Side-chain swaps in a minibinder against a DUF302 protein

A lysine on one helix of the target, a DUF302 domain-containing protein from Magnetococcales, offers a binder both a charged tip and a greasy stem. Leucines lie beside it, and the site continues across strands and loops.

The target sequence is: MSDTHSTYALVQPVAGEFSQVVELVRQALAAQGFGILTEIDVSTTLKKKLGVDHPRTLILGACNPPLAHKALVAAPDISVLLPCNVVVREGEGGVEVAAIAPMTMATMISDKAVDEVATEADRRIRAALATLPSRG

The starting binder, 88 residues long, is: SKKDEKFKKQTIMDMIARLLVMVEDVDPDKDDEYIEKIKEAMKIPDLKEKGKALYEIFKEFADEYKDQYPDYIAQEEAFFKLALKILQ

Folding the sequences together gives this model.
């Protein structure tokens, strides 16, 4: 189970119907202080623009304002890496949630304050994902 | 591995969706032009080369609009650079 985790993504199977899981993710992120700044409906966009069928997929750009402020003060160029992306998608076995590992930000900008923000964002994203109902 | 290939294919589709959304948000008159560029890139079978082609399409659009939308373009460029790392 834990072996599905990669260095760039936290991937977790989640019980529930796609739309229900999206709402659970929004609420879990909000409980950790993340609002949603951006949404990209991948599957709807691909169908509308290219006529391509793709499993339902929604990218949520999550931002925690205190963490974002700390990062921007310390390393103004960090704005290119915000917000943190959390993806809800249908897979072969049901719905899964995938978040880009916040520590990936630290690999692109070498700065101690960025490392601290990435560590705290990682902790909060993992805490949010831990509240989601397990599928297996 | 199969997990890596699945993640890379999803990364490609995310790049495509982001490109399509950015063009529509910034300059919808260019939608048809960029749809055709993206369709040509989609024909490339190698995921690494497909990703490079999509990045070049992004850069073409970004170079025109980075003065007007510096934060949006910078945010998307960071995503595309990360995506290229994933596709290596």

All structures and binding effects here are computed, and none is measured. Each design modifies the running best, initially the starting binder, and its swaps carry forward only if it does better. Residues belong to the binder unless marked as the target's.

Where does Phe7→His/Ala17→Ile/Leu82→Ile land relative to the running best? Phe7 touches target Ala9, Ala17 target Val42, and Leu82 target Ile100 and Thr104. It is predicted to land far below. No reliable bound arrangement emerges. Isoleucine may crowd the space alanine fits, but any of the swaps could be responsible.

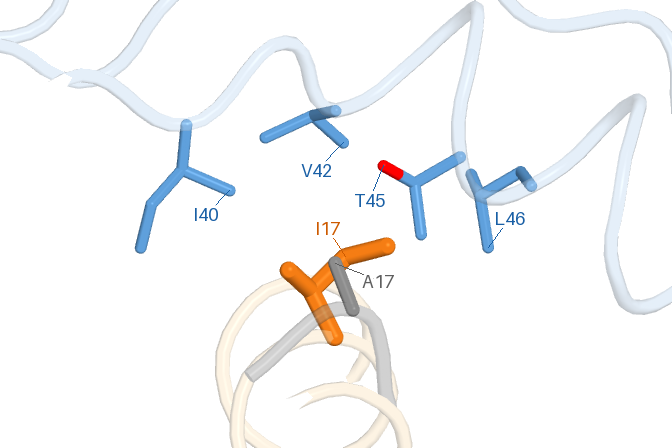
Ala17→Ile near target Val42, Thr45 and Leu46, with the old side chain gray, the new one orange and target residues blue. Only one of the repeated predictions is pictured each time, with dashes for its possible hydrogen bonds; the text counts only contacts that most of the models share.

True or false: Phe7→Leu/Gln10→Arg would cost some binding? Phe7 rests on target Ala9, and Gln10 hydrogen-bonds to target Arg89. True, binding is predicted to fall. The binder's placement becomes uncertain, possibly because the new arginine repels the target's.

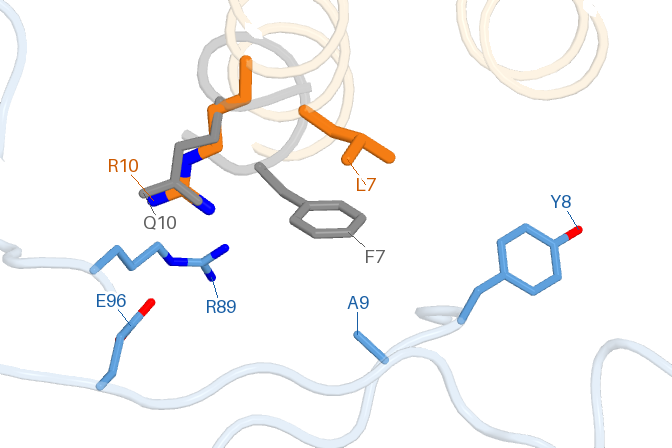
Phe7→Leu/Gln10→Arg with target Tyr8, Ala9, Arg89 and Glu96.

Is Glu24→Trp/Gln75→Met bad news for binding? Glu24 forms a salt bridge with the target's helical lysine, Lys49, and Gln75 lies against target Pro83. Yes, the prediction is very bad news. There is no trustworthy complex to inspect, though losing the charge pair is a plausible cause.

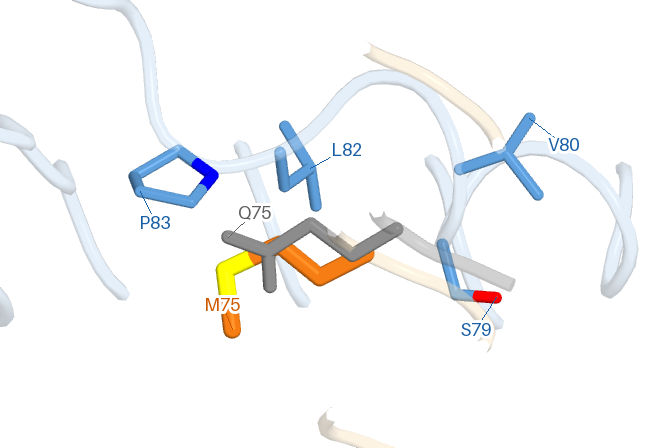
Gln75→Met beside target Ser79, Val80, Leu82 and Pro83.

What does Met13→Lys/Ala17→His/Arg18→Glu do to binding? Met13 touches target Leu46 and His54, Ala17 meets target Val42, and Arg18 lies on target Ile40 while hydrogen-bonding to target Asn85. Predicted binding weakens greatly. The binder finds no convincing position, perhaps because new charges and bulk disturb a largely nonpolar contact.

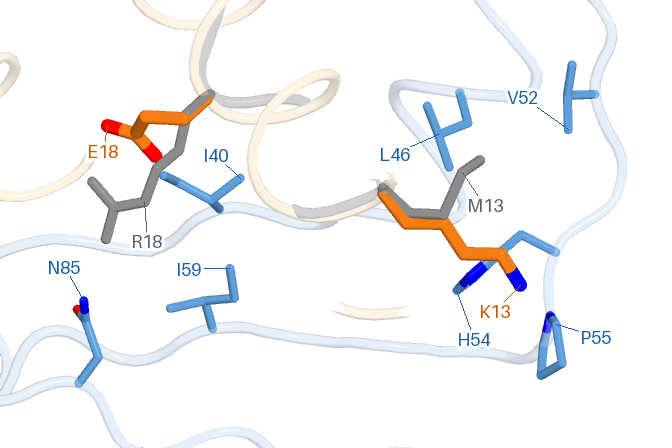
Met13→Lys/Arg18→Glu, overlaid on the earlier pose, with target Ile40, Leu46, His54 and Asn85.

Is Asp14→Glu/Gln75→Met an improvement or a regression? Asp14 contacts target Ile59, and Gln75 target Pro83. It is a predicted improvement and becomes the running best. Both new residues keep the same partners. Glutamate's reach or methionine's greasiness against the proline ring may help, but their effects cannot be separated.

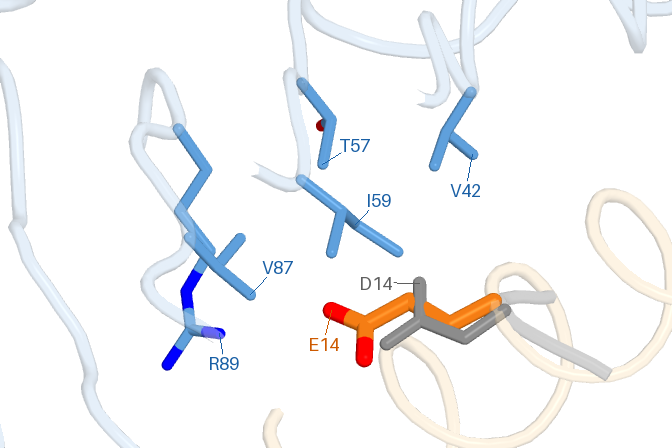
Asp14→Glu among target Ile59, Val87 and Arg89.

Where does Glu24→Leu/Asp71→Ala/Ile86→Leu stand against the running best? Glu24 now pairs with target Lys48 and Lys49, Asp71 has no lasting partner, and Ile86 grazes target Ile100. Far below, by prediction. The complex is poorly defined, and removing the acid at 24 is again a suspect.

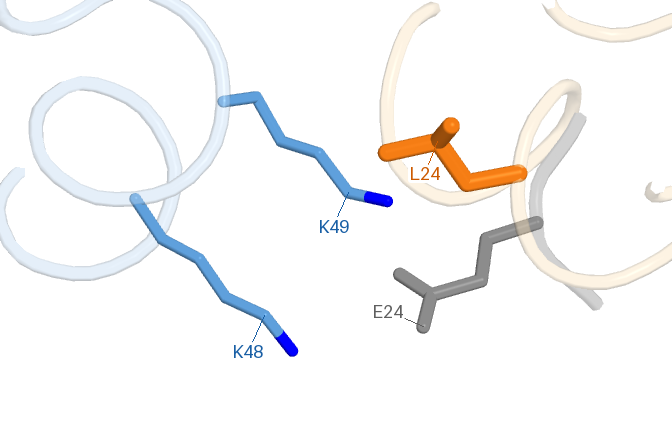
Glu24→Leu, overlaid on the earlier pose, with target Lys48 and Lys49.

True or false: Glu24→Trp alone, replacing the partner of target Lys48 and Lys49, would cost binding? True, and the predicted loss is large. Tryptophan only brushes target Lys49, and a new contact between Lys85 and target Met108 does not compensate. This single swap suggests that the lysines prefer an opposite charge to a broad ring.

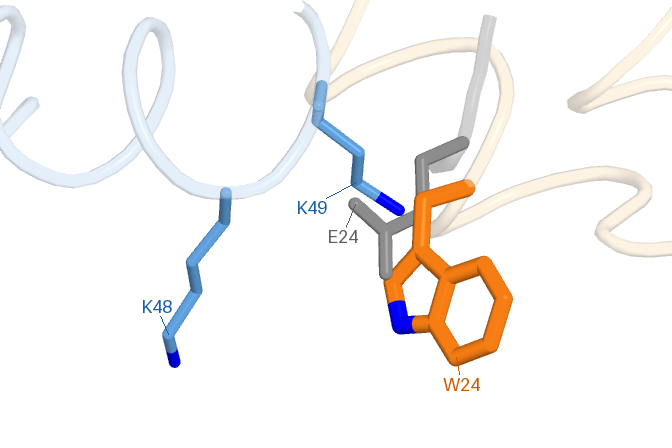
Glu24→Trp beside target Lys48 and Lys49.

Does Leu20→Ala spell trouble, given that Leu20 nestles against target Thr45, Lys49 and Leu50? Yes, predicted binding drops sharply. Alanine scarcely reaches target Thr45 and Lys49, and Lys6 loses its salt bridge to target Glu96. Leucine probably fills a space that a methyl group leaves empty.

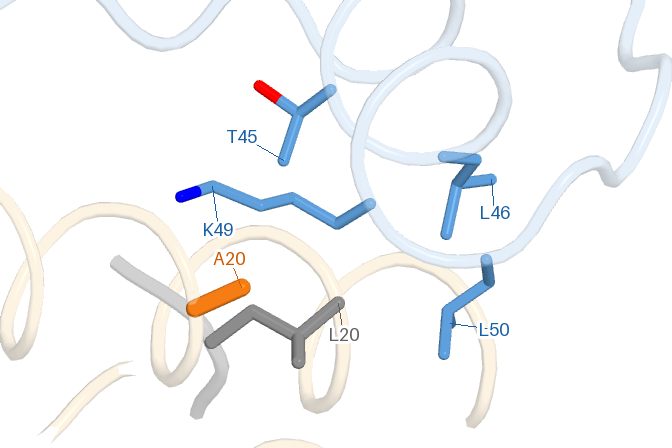
Leu20→Ala with target Thr45, Leu46, Lys49 and Leu50.

How does Asp4→Tyr/Met75→Tyr affect binding? Asp4 hydrogen-bonds to target His5, and Met75 rests on target Pro83. Modelled binding weakens. Tyr4 meets target Tyr8, while Tyr75 covers target Leu82 and Pro83. The lost hydrogen bond may matter, but the contacts give no clear explanation.

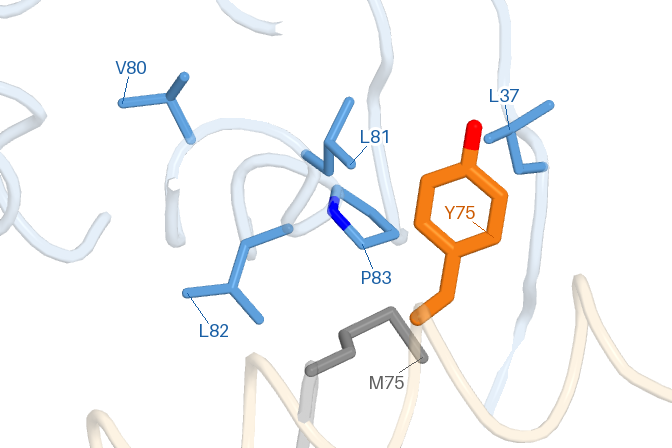
Met75→Tyr near target Val80, Leu81, Leu82 and Pro83.

Is Ala74→Lys/Ala78→Gly/Ile86→Met a step forward or back? Ala74 skims target Val80, Ala78 sits on target Leu81, and Ile86 grazes target Ile100. It is a predicted step forward, and all three swaps are kept. Lys74 lies against target Ser79, Gly78 brushes target Val80, Met86 settles on target Ile100, and Val21 gains target Ile40. The longer, flexible side chains may reach the surface better, though no swap can take sole credit.

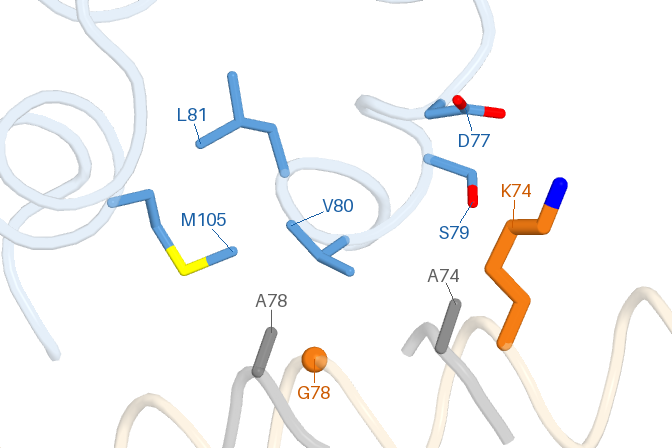
Ala74→Lys/Ala78→Gly with target Ser79, Val80 and Leu81.

Where does Lys6→Gly/Met13→Phe/Met42→Leu land? Lys6 pairs with target Glu96, Met13 touches target Leu46 and His54, and Met42 meets target Leu50. It is computed to land below the running best. Phe13 keeps its partners, but Gly6 has none, Leu42 hardly reaches target Leu50, and Gln10 loses its hydrogen bond to target Arg89. Any of these losses could contribute.

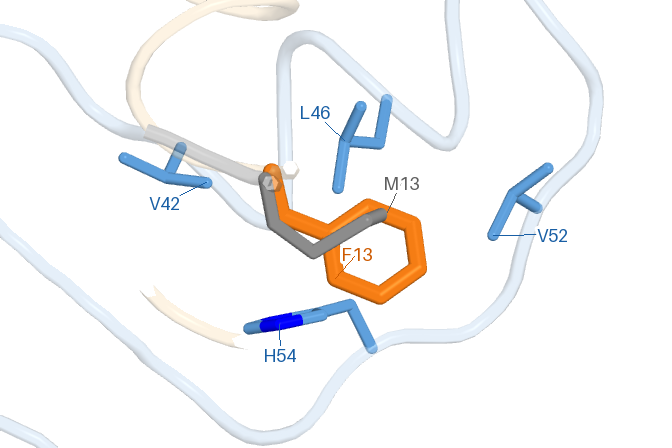
Met13→Phe among target Val42, Leu46, Val52 and His54.

True or false: Glu14→Phe/Glu24→Asp would sacrifice binding? Glu14 touches target Ile59, and Glu24 bridges target Lys48 and Lys49. True, by a wide predicted margin. Phe14 spreads over target Val42, Thr57, Ile59 and Val87, while Asp24 keeps only target Lys49. Lys6 also parts from target Glu96, and Leu82 from target Thr104. The ring may shift the binder, or aspartate may be too short.

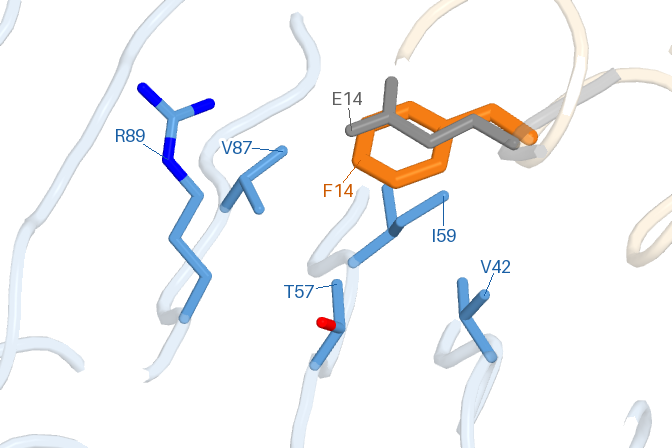
Glu14→Phe with target Val42, Thr57, Ile59 and Val87.

Is Ile16→Ala/Arg18→Gly bad news? Ile16 leans on target Leu46, and Arg18 on target Ile40. Yes, expected binding is much weaker. Both contacts become faint, and although Ala17 gains target Leu46, Lys6, Val21 and Ile35 each lose a partner. Reduced bulk is a likely cause, and glycine may also loosen the helix.

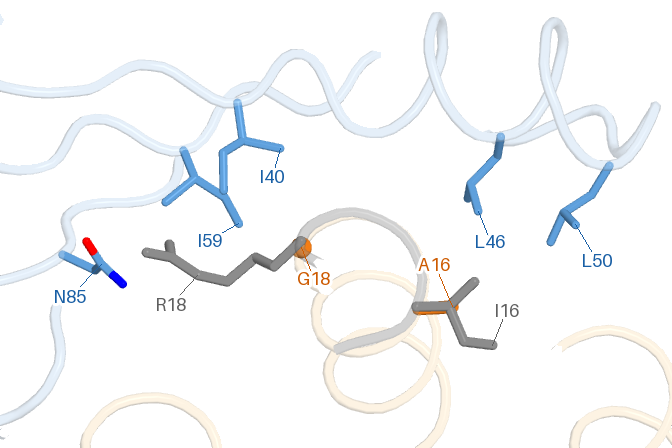
Ile16→Ala/Arg18→Gly near target Ile40, Leu46 and Asn85.

What does Leu20→Tyr/Leu82→Lys/Lys85→Phe do? Leu20 touches target Thr45, Lys49 and Leu50; Leu82 touches target Ile100, Thr104, Met105 and Met108; and Lys85 meets target Tyr8. It greatly weakens predicted binding. No dependable complex results. A charge in the greasy patch around position 82 could be costly, as could crowding at 20.

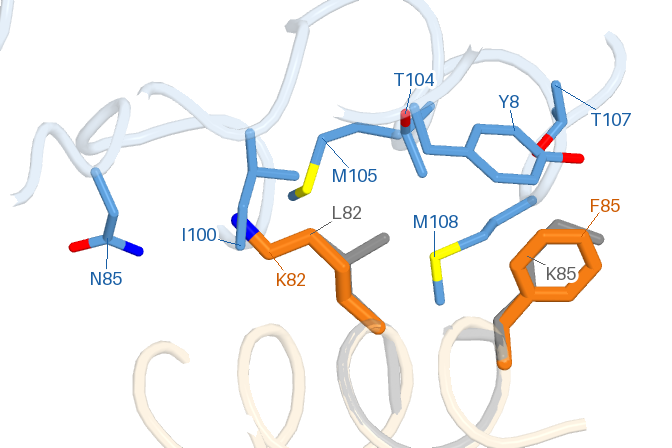
Leu82→Lys/Lys85→Phe, overlaid on the earlier pose, with target Tyr8, Ile100, Met105 and Met108.

Is Asp4→Glu/Glu14→Met/Lys59→Met an improvement or a regression? Asp4 sits near the like-charged target Asp3, Glu14 touches target Ile59, and Lys59 has no regular partner on the target. It is a large predicted regression. Met14 still meets target Ile59, while Glu4 and Met59 make no lasting contact, so the contacts leave the drop unexplained.

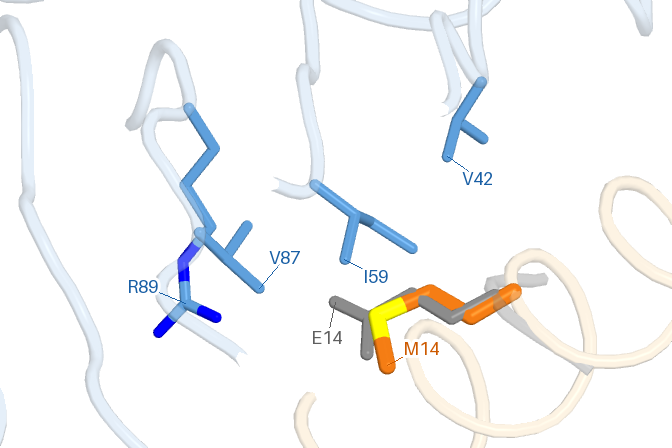
Glu14→Met among target Val42, Ile59, Val87 and Arg89.

Where does Asp4→Glu/Ile35→Leu/Lys74→Gln come out? Asp4 neighbours target Asp3, Ile35 touches target Lys49 and Leu50, and Lys74 meets target Ser79. The prediction puts it far below the running best. Glu4 is unengaged, Leu35 keeps its partners, and Gln74 adds a hydrogen bond to target Ser79. Ala17 gains target Thr45, but Glu24 no longer lies along target Lys49, and Leu82 leaves target Thr104. A shift in the binder's seating may be responsible.

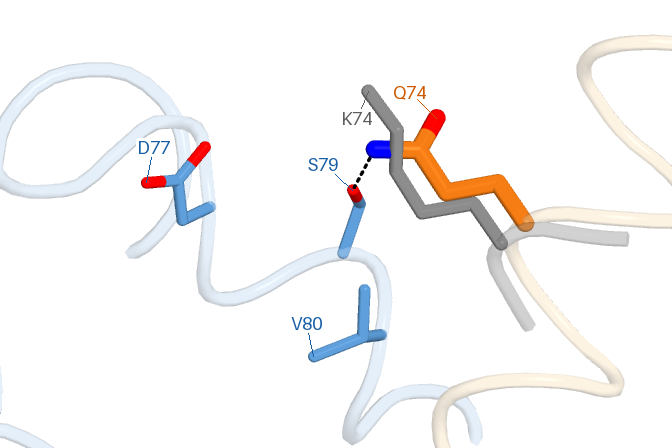
Lys74→Gln beside target Asp77, Ser79 and Val80.

True or false: Lys6→Leu/Glu14→Gln/Leu20→Met would reduce binding? Lys6 pairs with target Glu96, Glu14 meets target Ile59, and Leu20 sits against target Thr45, Lys49 and Leu50. True, the computed loss is large. With the bound arrangement uncertain, contacts cannot say which swap is at fault.

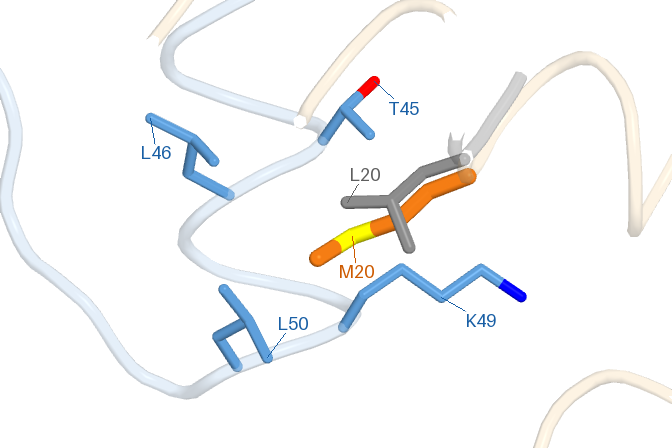
Leu20→Met with target Thr45, Leu46, Lys49 and Leu50.

Is Phe79→Asn bad news, where the ring only grazes target Asn85? No, it is predicted to be good news, and this design becomes the running best. Asn79 hydrogen-bonds to target Asn85, and Glu14 gains target Val87. The amide likely gives the target's asparagine a polar partner that phenylalanine cannot supply.

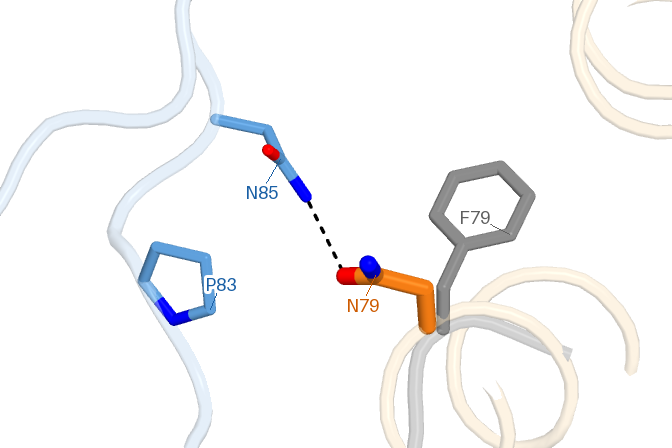
Phe79→Asn beside target Pro83 and Asn85.

What does Glu14→Asn do to binding? Glu14 touches target Ile59 and Val87 and forms a salt bridge with target Arg89. Nothing notable: predicted binding holds steady, and the running best keeps glutamate. Asn14 retains only target Ile59. Lys3 gains target His5 and Phe7 target Tyr8, while Leu82 loses target Met105. The salt bridge seems dispensable, unless the new contacts offset its loss.

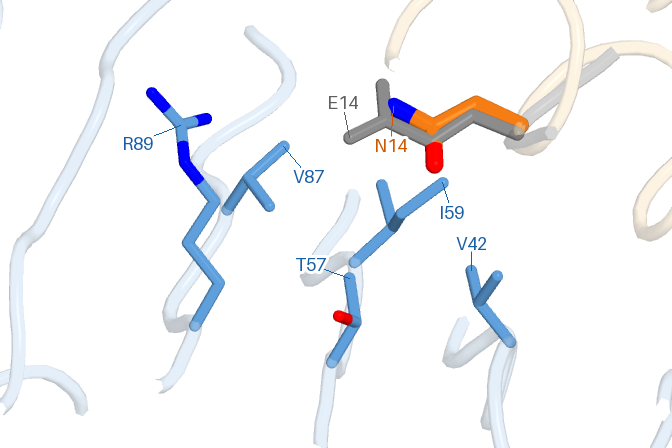
Glu14→Asn among target Ile59, Val87 and Arg89.

The best design overall carries Asp14→Glu/Ala74→Lys/Gln75→Met/Ala78→Gly/Phe79→Asn/Ile86→Met. It is predicted to bind far better than the start, with a confidently modelled interface.

Its sequence is: SKKDEKFKKQTIMEMIARLLVMVEDVDPDKDDEYIEKIKEAMKIPDLKEKGKALYEIFKEFADEYKDQYPDYIKMEEGNFKLALKMLQ

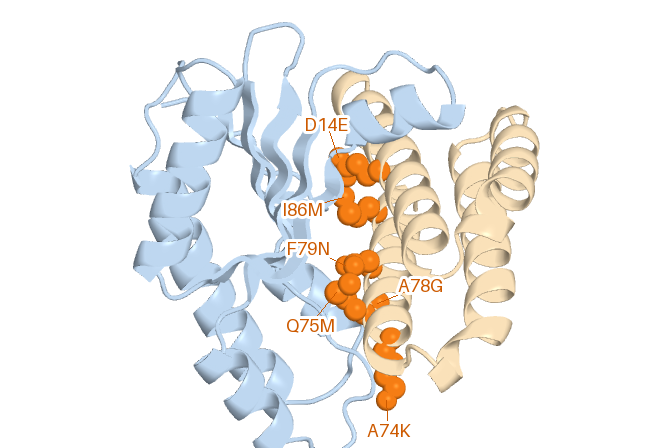
The whole final complex, with the target pale blue, the binder pale orange and side chains that differ from the start as orange spheres.

The predictions favor an interface carried by the binder's first and fourth helices, supported by the second. Single swaps give the firmest lessons: leucine at 20 against the target helix, glutamate at 24 facing target Lys48 and Lys49, and asparagine at 79 to hydrogen-bond with target Asn85. Position 14 accepts glutamate or asparagine.

Combined swaps suggest, less surely, keeping nonpolar bulk at 13, 16, 35 and 42 around target Leu46 and Leu50, a small residue at 17, and the long polar side chains of Lys6, Gln10 and Arg18. On the fourth helix, the predictions favor lysine at 74, methionine at 75 against target Pro83, and leucine at 82 with methionine at 86 around target Ile100. They disfavor shrinking Leu20 or trading Glu24 for a nonpolar residue, and more tentatively warn against positive charge at 10, 13 or 82. Large rings deserve caution too, since those at 14 and 75 touch more of the target yet belong to designs predicted to bind worse.